A protein surface rich in arginine poses an awkward problem for a binder. Its long, flexible side chains are well solvated, and a partner that buries them must replace the water with salt bridges, hydrogen bonds and close packing. The target here, an HTH hxlR-type domain-containing protein from Actinomycetes, presented such a surface, spread over helices, strands and loops and interspersed with aromatic and acidic groups.

Target sequence: MPAVLEGPLADLSAWKTDHCSLVKALELVGTRSTLLILREAYYGTTRFSGFARRIGITETVVARQLRQLTEAGLLARRPYRDEGGRTRDEYVLTDMGRDLLPVVIGLMQWADKHLQGRQPPLQYVEHGTGDPVTVELRTGDGRKVELDDLGIRLNPDWRRPRPQTGEH

Starting design, a 65-residue minibinder: SILDELKKKFRLEYEADDDGEDDITIYFAYDKDGKEYVVFINVDDPNKLRAQEEKYKKVMKILSE

Predicted structure:
């Protein structure tokens, strides 16, 4: 059973996804290299050479993706001086970049379940307690929401795009 | 230096300093047509430039012109 498209959305022929937030997200993070860089940033990698060594893609691609993520606001470039007085640069997560953590972990847990042929390589737990961490859809009072209980409706504060010629 | 030669033929944008295997400075270099190259300049040898293999040949050709 699919999601419940409420109100004006119930007629799929009457609207399009030209303002789709998923498309906007994919424009920033919709490549393999971008997601691998974000994963490494969550692991604590901050330097260009660290990303290049850890990910196994070309230095050119790493440099481009780090710049793109910085321009998009997911990373911030931070200069720092080492003990020898040399200037270095780090790429650190912003709040915007940190907010993607559930997306990246959710994707990895999905792949662990469906694409690993045996035990997954990593577990995700609360540090200290060891309690398992999962990414799920829930209401504000904690009830889990399945696909066929998911309602999708227009945001009443959003201005609806004007349909082209032929609207009834 | 290679940086000085690059500045004659490319618009350079500084990206970062890094301390990988060698200390490098990372630049984005744009030719007259706006084509982008990523170049890595060795801090300890200012005449040493690295770029992705095929791009290196194109950059060096432009510099020789």
């Amino acid at each position: 059973m699919p999601a419940v498209l409420e109100g004006p959305l119930a007629d799929l022929s009457a609207w399009k996804t030209d303002h789709c937030s998923l498309v906007k997200a994919l424009e920033l993070v919709g490549t393999r290299s971008t997601l691998l860089i974000l994963r490494e940033a969550y692991y604590g990698t901050t330097r260009f050479s660290g990303f290049a060594r850890r990910i196994g893609i070309t230095e050119t691609v790493v440099a481009r993706q780090l710049r793109q993520l910085t321009e998009a606001g997911l990373l911030a470039r931070r200069p720092y001086r080492d003990e020898g007085g040399r200037t270095r640069d780090e790429y650190v997560l912003t709040d915007m970049g940190r907010d993607l953590l559930p997306v990246v972990i959710g994707l990895m847990q999905w792949a662990d379940k469906h694409l690993q042929g045996r035990q997954p390589p990593l577990q995700y737990v609360e540090h200290g307690t060891g309690d398992p961490v999962t990414v799920e859809l829930r209401t504000g009072d904690g009830r889990k929401v399945e696909l066929d209980d998911l309602g999708i409706r227009l945001n009443p504060d959003w201005r609806r795009p004007r349909p082209q010629t032929g609207e009834h | 230096s290679i940086l000085d030669e690059l500045k004659k033929k490319f618009r350079l944008e500084y990206e970062a300093d890094d301390d990988g295997e060698d200390d490098i400075t990372i630049y984005f270099a744009y030719d007259k047509d706006g084509k982008e190259y990523v170049v890595f300049i060795n801090v300890d040898d200012p005449n040493k430039l690295r770029a992705q293999e095929e791009k290196y040949k194109k950059v060096m050709k432009i510099l020789s012109e």

None of these binders was made or assayed, so every structure and every effect on binding is a prediction.

In the starting model, the binder's first strand paired with the target backbone at Asp89, while its second and third strands covered target Phe48 and the helix bearing Thr60, Ala63, Arg64 and Arg67. A script chose the mutations, and each candidate was compared with the running best, initially the starting design.

## Candidate 1: Q52L

Q52L was computed to be strongly unfavorable. Gln52, in a binder loop, had packed against target Thr60, but with leucine no reliable complex was obtained. Losing a polar group beside the threonine hydroxyl may have mattered, although there were no dependable new contacts to test that idea. The starting design was kept.

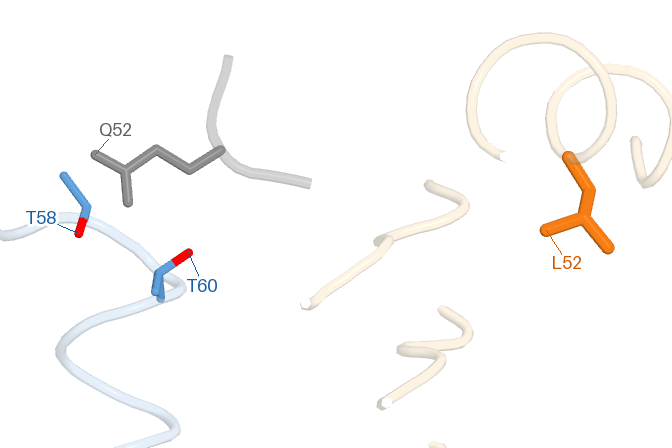
Q52L laid onto the earlier design's pose near target Thr58 and Thr60, with the old side chain gray, the new one orange and target residues blue, as in all close-ups. In every panel, a dashed line is a polar contact in that particular model; some don't hold up in repeat predictions, and the text doesn't count them.

## Candidate 2: E15G/D18H

The first-strand pair E15G/D18H was computed to be very unfavorable and was discarded. Binder Glu15 had formed salt bridges with target Arg67 and Arg77 and a hydrogen bond to Tyr91; glycine offered only backbone hydrogen bonds. Binder Asp18 had hydrogen-bonded to the backbone of target Phe48 and Ser49, whereas histidine bonded to Glu59 and Arg88. Binder Asp19 took over the vacated backbone site, and the strand pairing with target Asp89 was lost. Either mutation could have caused this rearrangement.

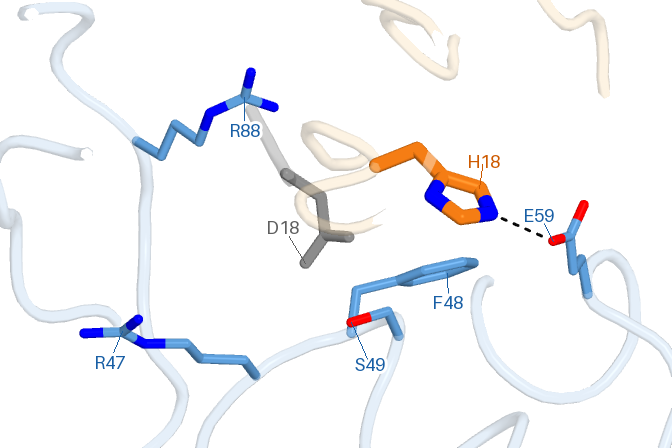
D18H with target Arg47, Phe48, Ser49, Glu59 and Arg88.

## Candidate 3: A16K

For A16K, the computed effect was severely unfavorable, and alanine stayed. Ala16, on the binder's first strand, had fitted against target Asp89 and Tyr91. Lysine might seem a natural partner for the aspartate, yet it left no trustworthy binding mode. A long cationic chain probably found too little room where a methyl group had sat.

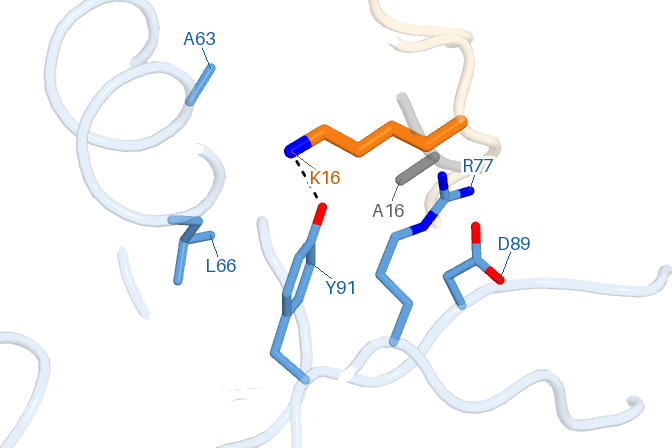
A16K with target Ala63, Leu66, Arg77, Asp89 and Tyr91.

## Candidate 4: Y30F

Y30F was computed to be highly unfavorable and was not retained. Tyr30, on the binder's second strand, had only grazed target Arg67, but removing its hydroxyl left the complex without a dependable pose. So marginal a contact did not explain so large a loss.

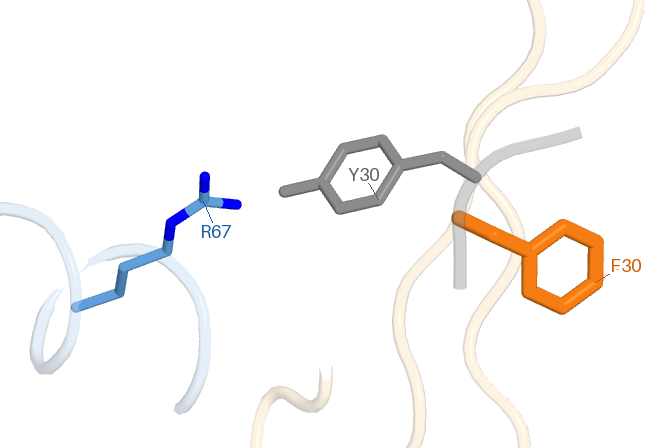
Y30F beside target Arg67.

## Candidate 5: E13D

Shortening a first-strand acid with E13D was computed to be essentially neutral. Aspartate preserved the salt bridge to target Arg67, although binder Ala16 lost its packing on target Tyr91. The flexible arginine could apparently reach a carboxylate at either length. The running best was unchanged.

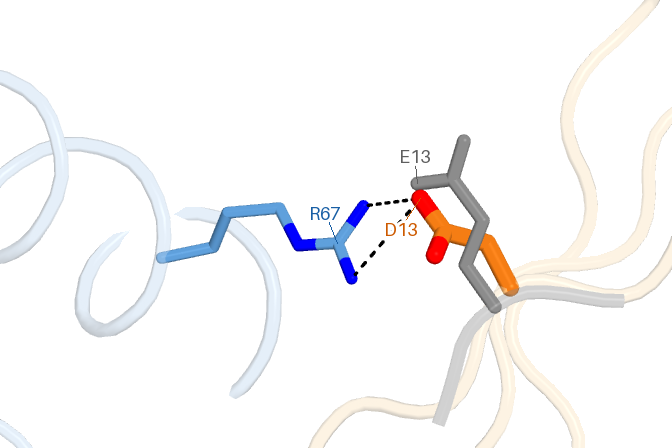
E13D beside target Arg67.

## Candidate 6: D18E/D19E

D18E/D19E was computed to be strongly unfavorable and was dropped. Binder Asp18 had engaged target Phe48 and Ser49 at the end of the first strand, and Asp19, in the following loop, had formed salt bridges with target Arg47 and Arg88. Both charges survived, yet no credible pose did. Geometry presumably mattered here, since backbone partners cannot follow a displaced carboxylate, but the two extensions were not tested separately.

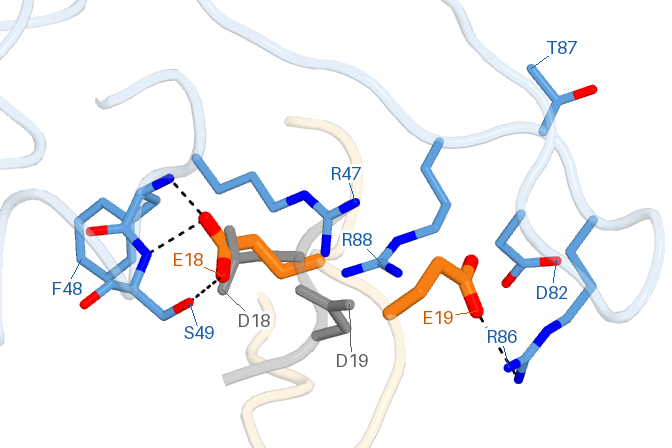
D18E/D19E among target Arg47, Phe48, Ser49, Arg86 and Arg88.

## Candidate 7: R50H

With R50H, computed binding was about unchanged, and arginine remained. On the binder's fourth strand, a salt bridge to target Glu59 became a histidine hydrogen bond to the same residue. A full positive charge thus seemed dispensable at this position.

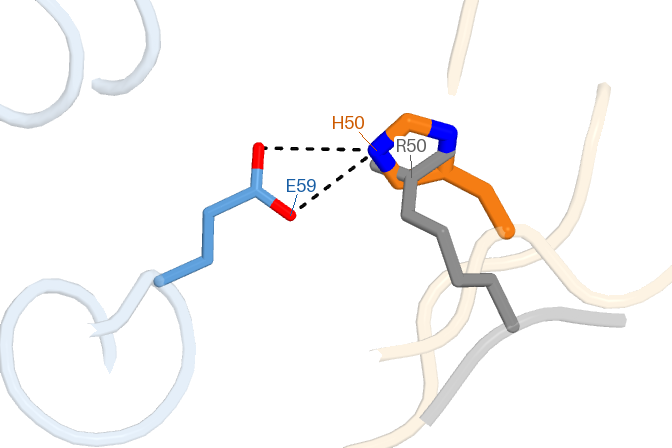
R50H facing target Glu59.

## Candidate 8: D17L/F40L

Together, D17L/F40L was computed to be neither favorable nor unfavorable and was not carried forward. Leucine at binder position 17 kept the backbone pairing with target Asp89, removed a like-charge encounter with it, and packed on Arg86 and Arg88. On the binder's third strand, Leu40 touched target Phe48 and Glu59 as phenylalanine had. Both sites appeared tolerant, though opposing effects could have cancelled.

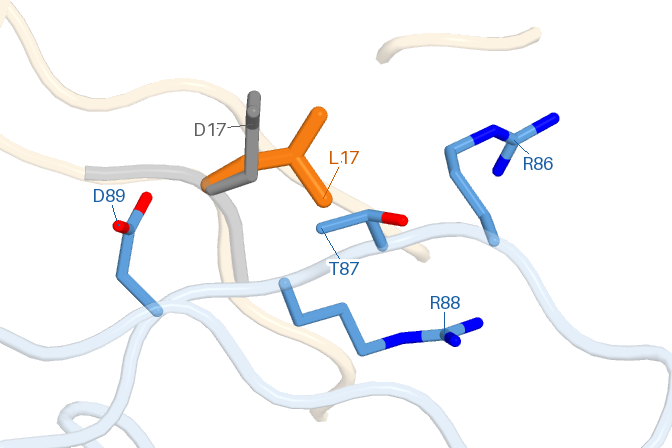
D17L with target Arg86, Thr87, Arg88 and Asp89.

## Candidate 9: E15D/D44F

E15D/D44F was computed to be unfavorable, so the starting design stood. The shorter acid at binder position 15 still paired with target Arg77 but no longer engaged Arg67 or Tyr91. In a binder loop, Phe44 found no stable contact to replace the salt bridge from Asp44 to target Arg86, and binder Asp23 also lost its bridge to that arginine. Weakened charge pairing at either site could have accounted for the decline.

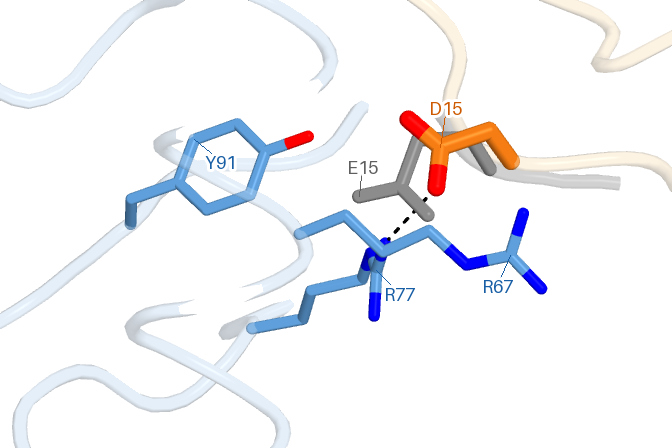
E15D with target Arg67, Arg77 and Tyr91.

## Candidate 10: D19P

The loop mutation D19P was computed to be favorable and became the running best. Proline surrendered the salt bridges to target Arg47 and Arg88 but still packed on Arg88. Binder Asp17 now packed and paired with that arginine, and its like-charge contact with target Asp89 disappeared. Proline restricts the backbone, and may have held the loop in a shape that let its neighbor make up for the lost charge.

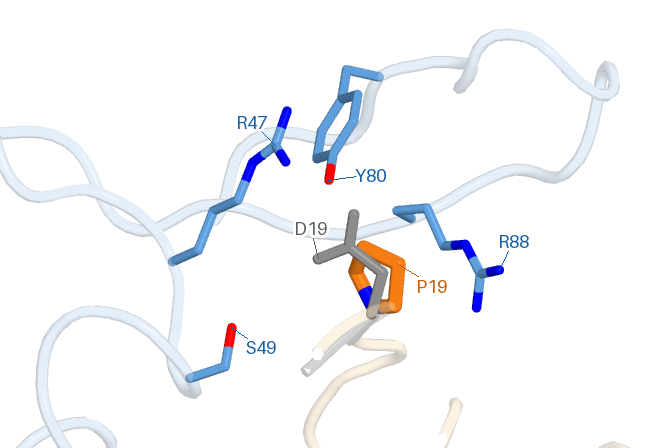
D19P with target Arg47, Ser49, Tyr80 and Arg88.

## Candidate 11: D17N/Q52D

D17N/Q52D was computed to be favorable, and both mutations joined D19P in the running best. Binder Asn17 traded salt bridges with target Arg86 and Arg88 for a hydrogen bond to Arg88, keeping its packing there and its backbone pairing with Asp89. Binder Gln52 had by now only brushed target Thr58 and Thr60, whereas aspartate hydrogen-bonded to Thr60 and packed against it. A neutral amide near the target's aspartate and a good acceptor for its threonine were both plausible benefits, but neither was isolated.

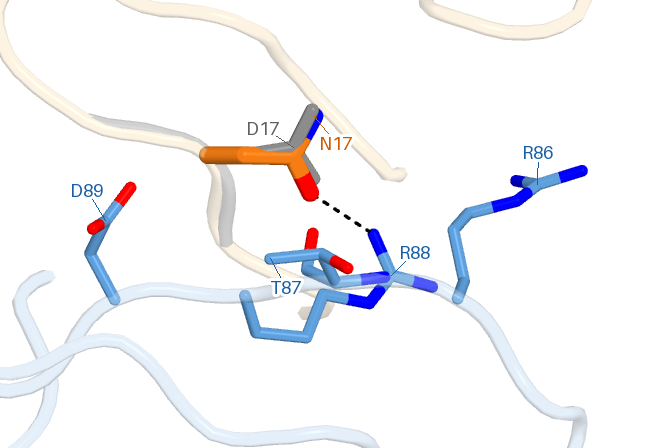
D17N with target Arg86, Thr87, Arg88 and Asp89.

## Candidate 12: E5K/I41V

For E5K/I41V the computed outcome was favorable, and the pair entered the running best. Position 5 lay in the binder's first helix and position 41 in its third strand, and neither held a steady contact with the target before or after. The interface offered no explanation; an effect on the binder's own fold was possible.

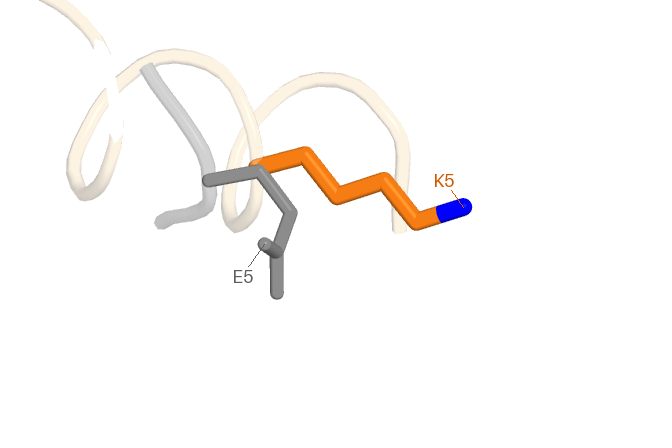
E5K, with no target residue close enough to be drawn.

## Candidate 13: E15Y/P19F

Two aromatic replacements, E15Y/P19F, were computed to be very unfavorable and were rejected. Binder Tyr15 packed on target Arg67, Arg77 and Tyr91 and hydrogen-bonded to the Arg67 backbone, but the salt bridges from binder positions 13 and 15 to that arginine both vanished. Binder Phe19 touched target Arg88 alone, where proline had also covered Arg47. The added aromatic surface apparently could not compensate for lost charge pairing, lost loop rigidity, or both.

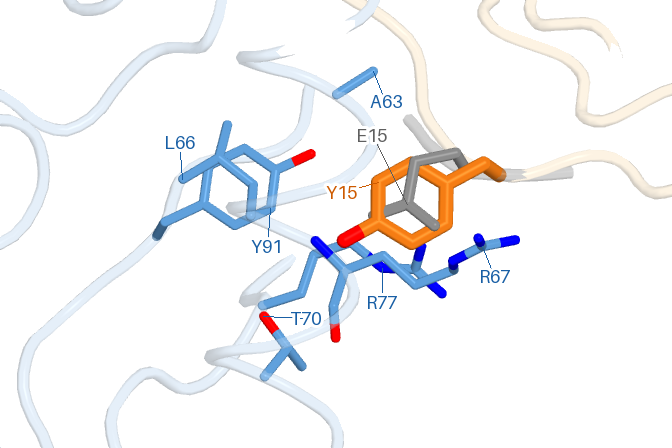
E15Y with target Ala63, Leu66, Arg67, Thr70, Arg77 and Tyr91.

## Candidate 14: E15L/I26L

E15L/I26L was computed to be unfavorable and was set aside. Binder Leu15 packed on target Ala63 and made backbone hydrogen bonds, but gave up the salt bridge to Arg67, while binder Glu13 came near the like-charged target Glu71. On the binder's second strand, Leu26 packed on target Phe48 just as isoleucine had. The contacts pointed toward position 15, without proving it responsible.

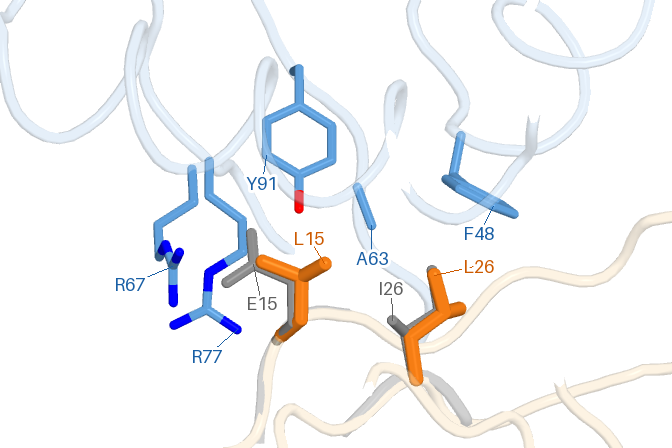
E15L/I26L with target Phe48, Ala63, Arg67, Arg77 and Tyr91.

## Candidate 15: E15V/I26W

At the same binder positions, E15V/I26W was computed to be severely unfavorable, and neither mutation was kept. No reliable bound arrangement emerged. Valine could not reproduce the glutamate's polar contacts with target Arg67 and Tyr91, and tryptophan may have been too bulky for the space isoleucine filled against target Phe48.

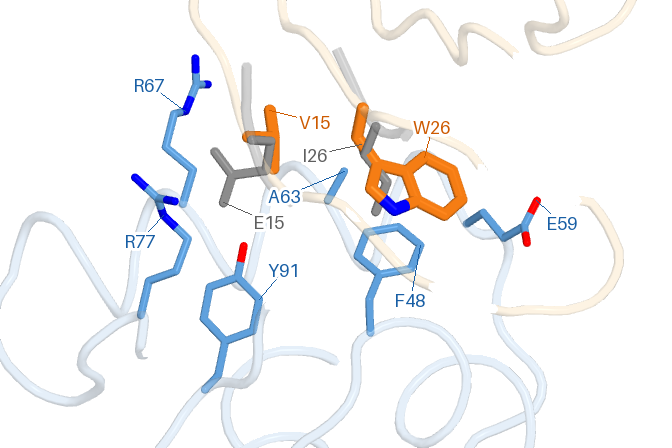
E15V/I26W with target Phe48, Glu59, Ala63, Arg67, Arg77 and Tyr91.

## Candidate 16: R50K

The conservative R50K was computed to be unfavorable, and the binder retained arginine. Lysine kept the salt bridge to target Glu59, so the contacts did not account for the loss. Since histidine had been tolerated in the starting design, a planar hydrogen-bond donor may have mattered more than charge.

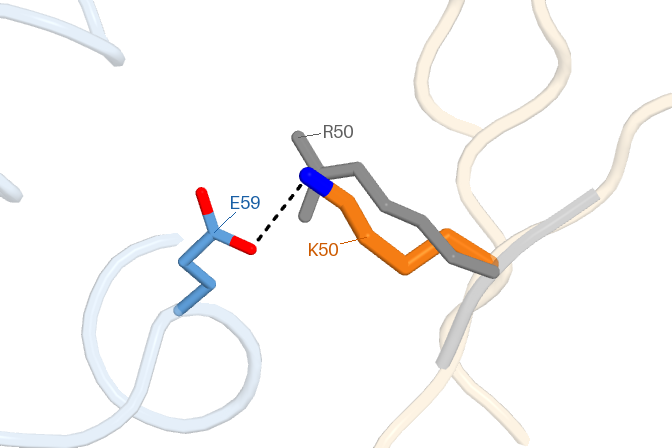
R50K facing target Glu59.

## Candidate 17: N17W

The computed effect of N17W was unfavorable, leaving the running best intact. Tryptophan preserved the backbone pairing with target Asp89 and packed on Arg88, but lost asparagine's hydrogen bond to it. Binder Val43 and Asp44 also lost contact with target Arg86. Leucine had been accepted here alongside F40L, so the bulk of the indole was a likelier cause than hydrophobicity itself.

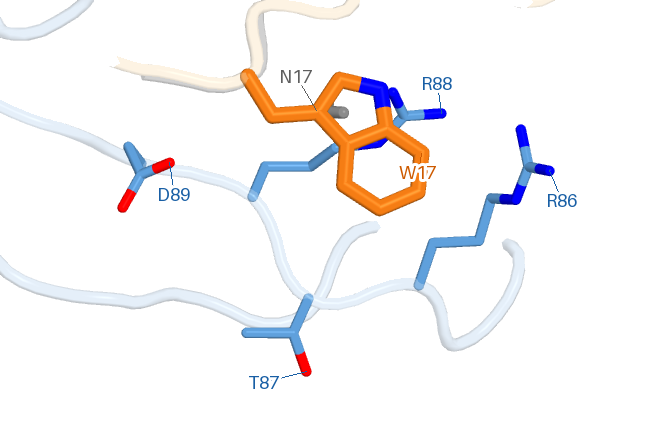
N17W with target Arg86, Thr87, Arg88 and Asp89.

## Candidate 18: E13D/Y14E

E13D/Y14E was computed to make little difference and was not adopted. Binder Asp13 again maintained the salt bridge to target Arg67. Next to it on the first strand, Glu14 lost the tyrosine's hydrogen bond to target Asp89 and only skimmed Arg67, suggesting that this bond contributed little.

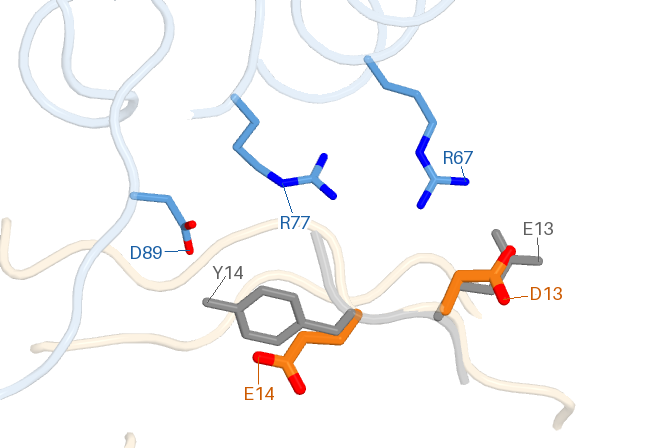
E13D/Y14E with target Arg67, Arg77 and Asp89.

## What the target wanted

The best design overall was candidate 12, carrying E5K/D17N/D19P/I41V/Q52D. Its predicted binding was far more favorable than that of the start, and its interface was modelled with confidence.

Final sequence: SILDKLKKKFRLEYEANDPGEDDITIYFAYDKDGKEYVVFVNVDDPNKLRADEEKYKKVMKILSE

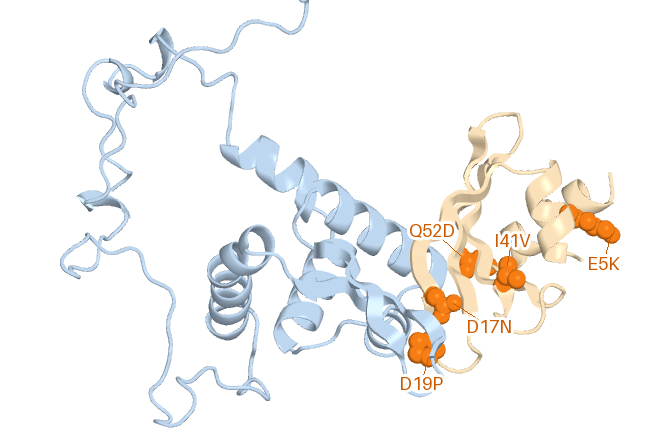
The whole final complex, with the target pale blue, the binder pale orange and the side chains that differ from the start as orange spheres.

The predictions favored a binder whose first strand paired with target Asp89 and carried closely fitted side chains. Binder position 13 accepted either acid opposite target Arg67. Position 15 was best left as glutamate, reaching target Arg67 and Tyr91: every replacement fared worse, although each came with a second mutation. The strand continued with a small Ala16, a compact Asn17, and Asp18 against the backbone of target Phe48 and Ser49, followed by a loop proline resting on target Arg47 and Arg88.

Nonpolar binder residues supplied the packing, with Ile24, Ile26 and Phe40 around target Phe48, and Phe28 and Val38 on the target helix. Binder Asp23, Glu36 and Asp44 paired with surrounding target arginines, though these contacts were not tested individually. The models also favored arginine or histidine at binder position 50, facing target Glu59, and a polar residue such as aspartate at 52, facing target Thr60.

The predictions argued against lysine at binder positions 16 and 50, tryptophan at 17, leucine at 52, removal of the Tyr30 hydroxyl, and lengthening the acids at 18 and 19 together. Even on this arginine-rich surface, they favored well-placed polar groups and a close fit over simply keeping every salt bridge.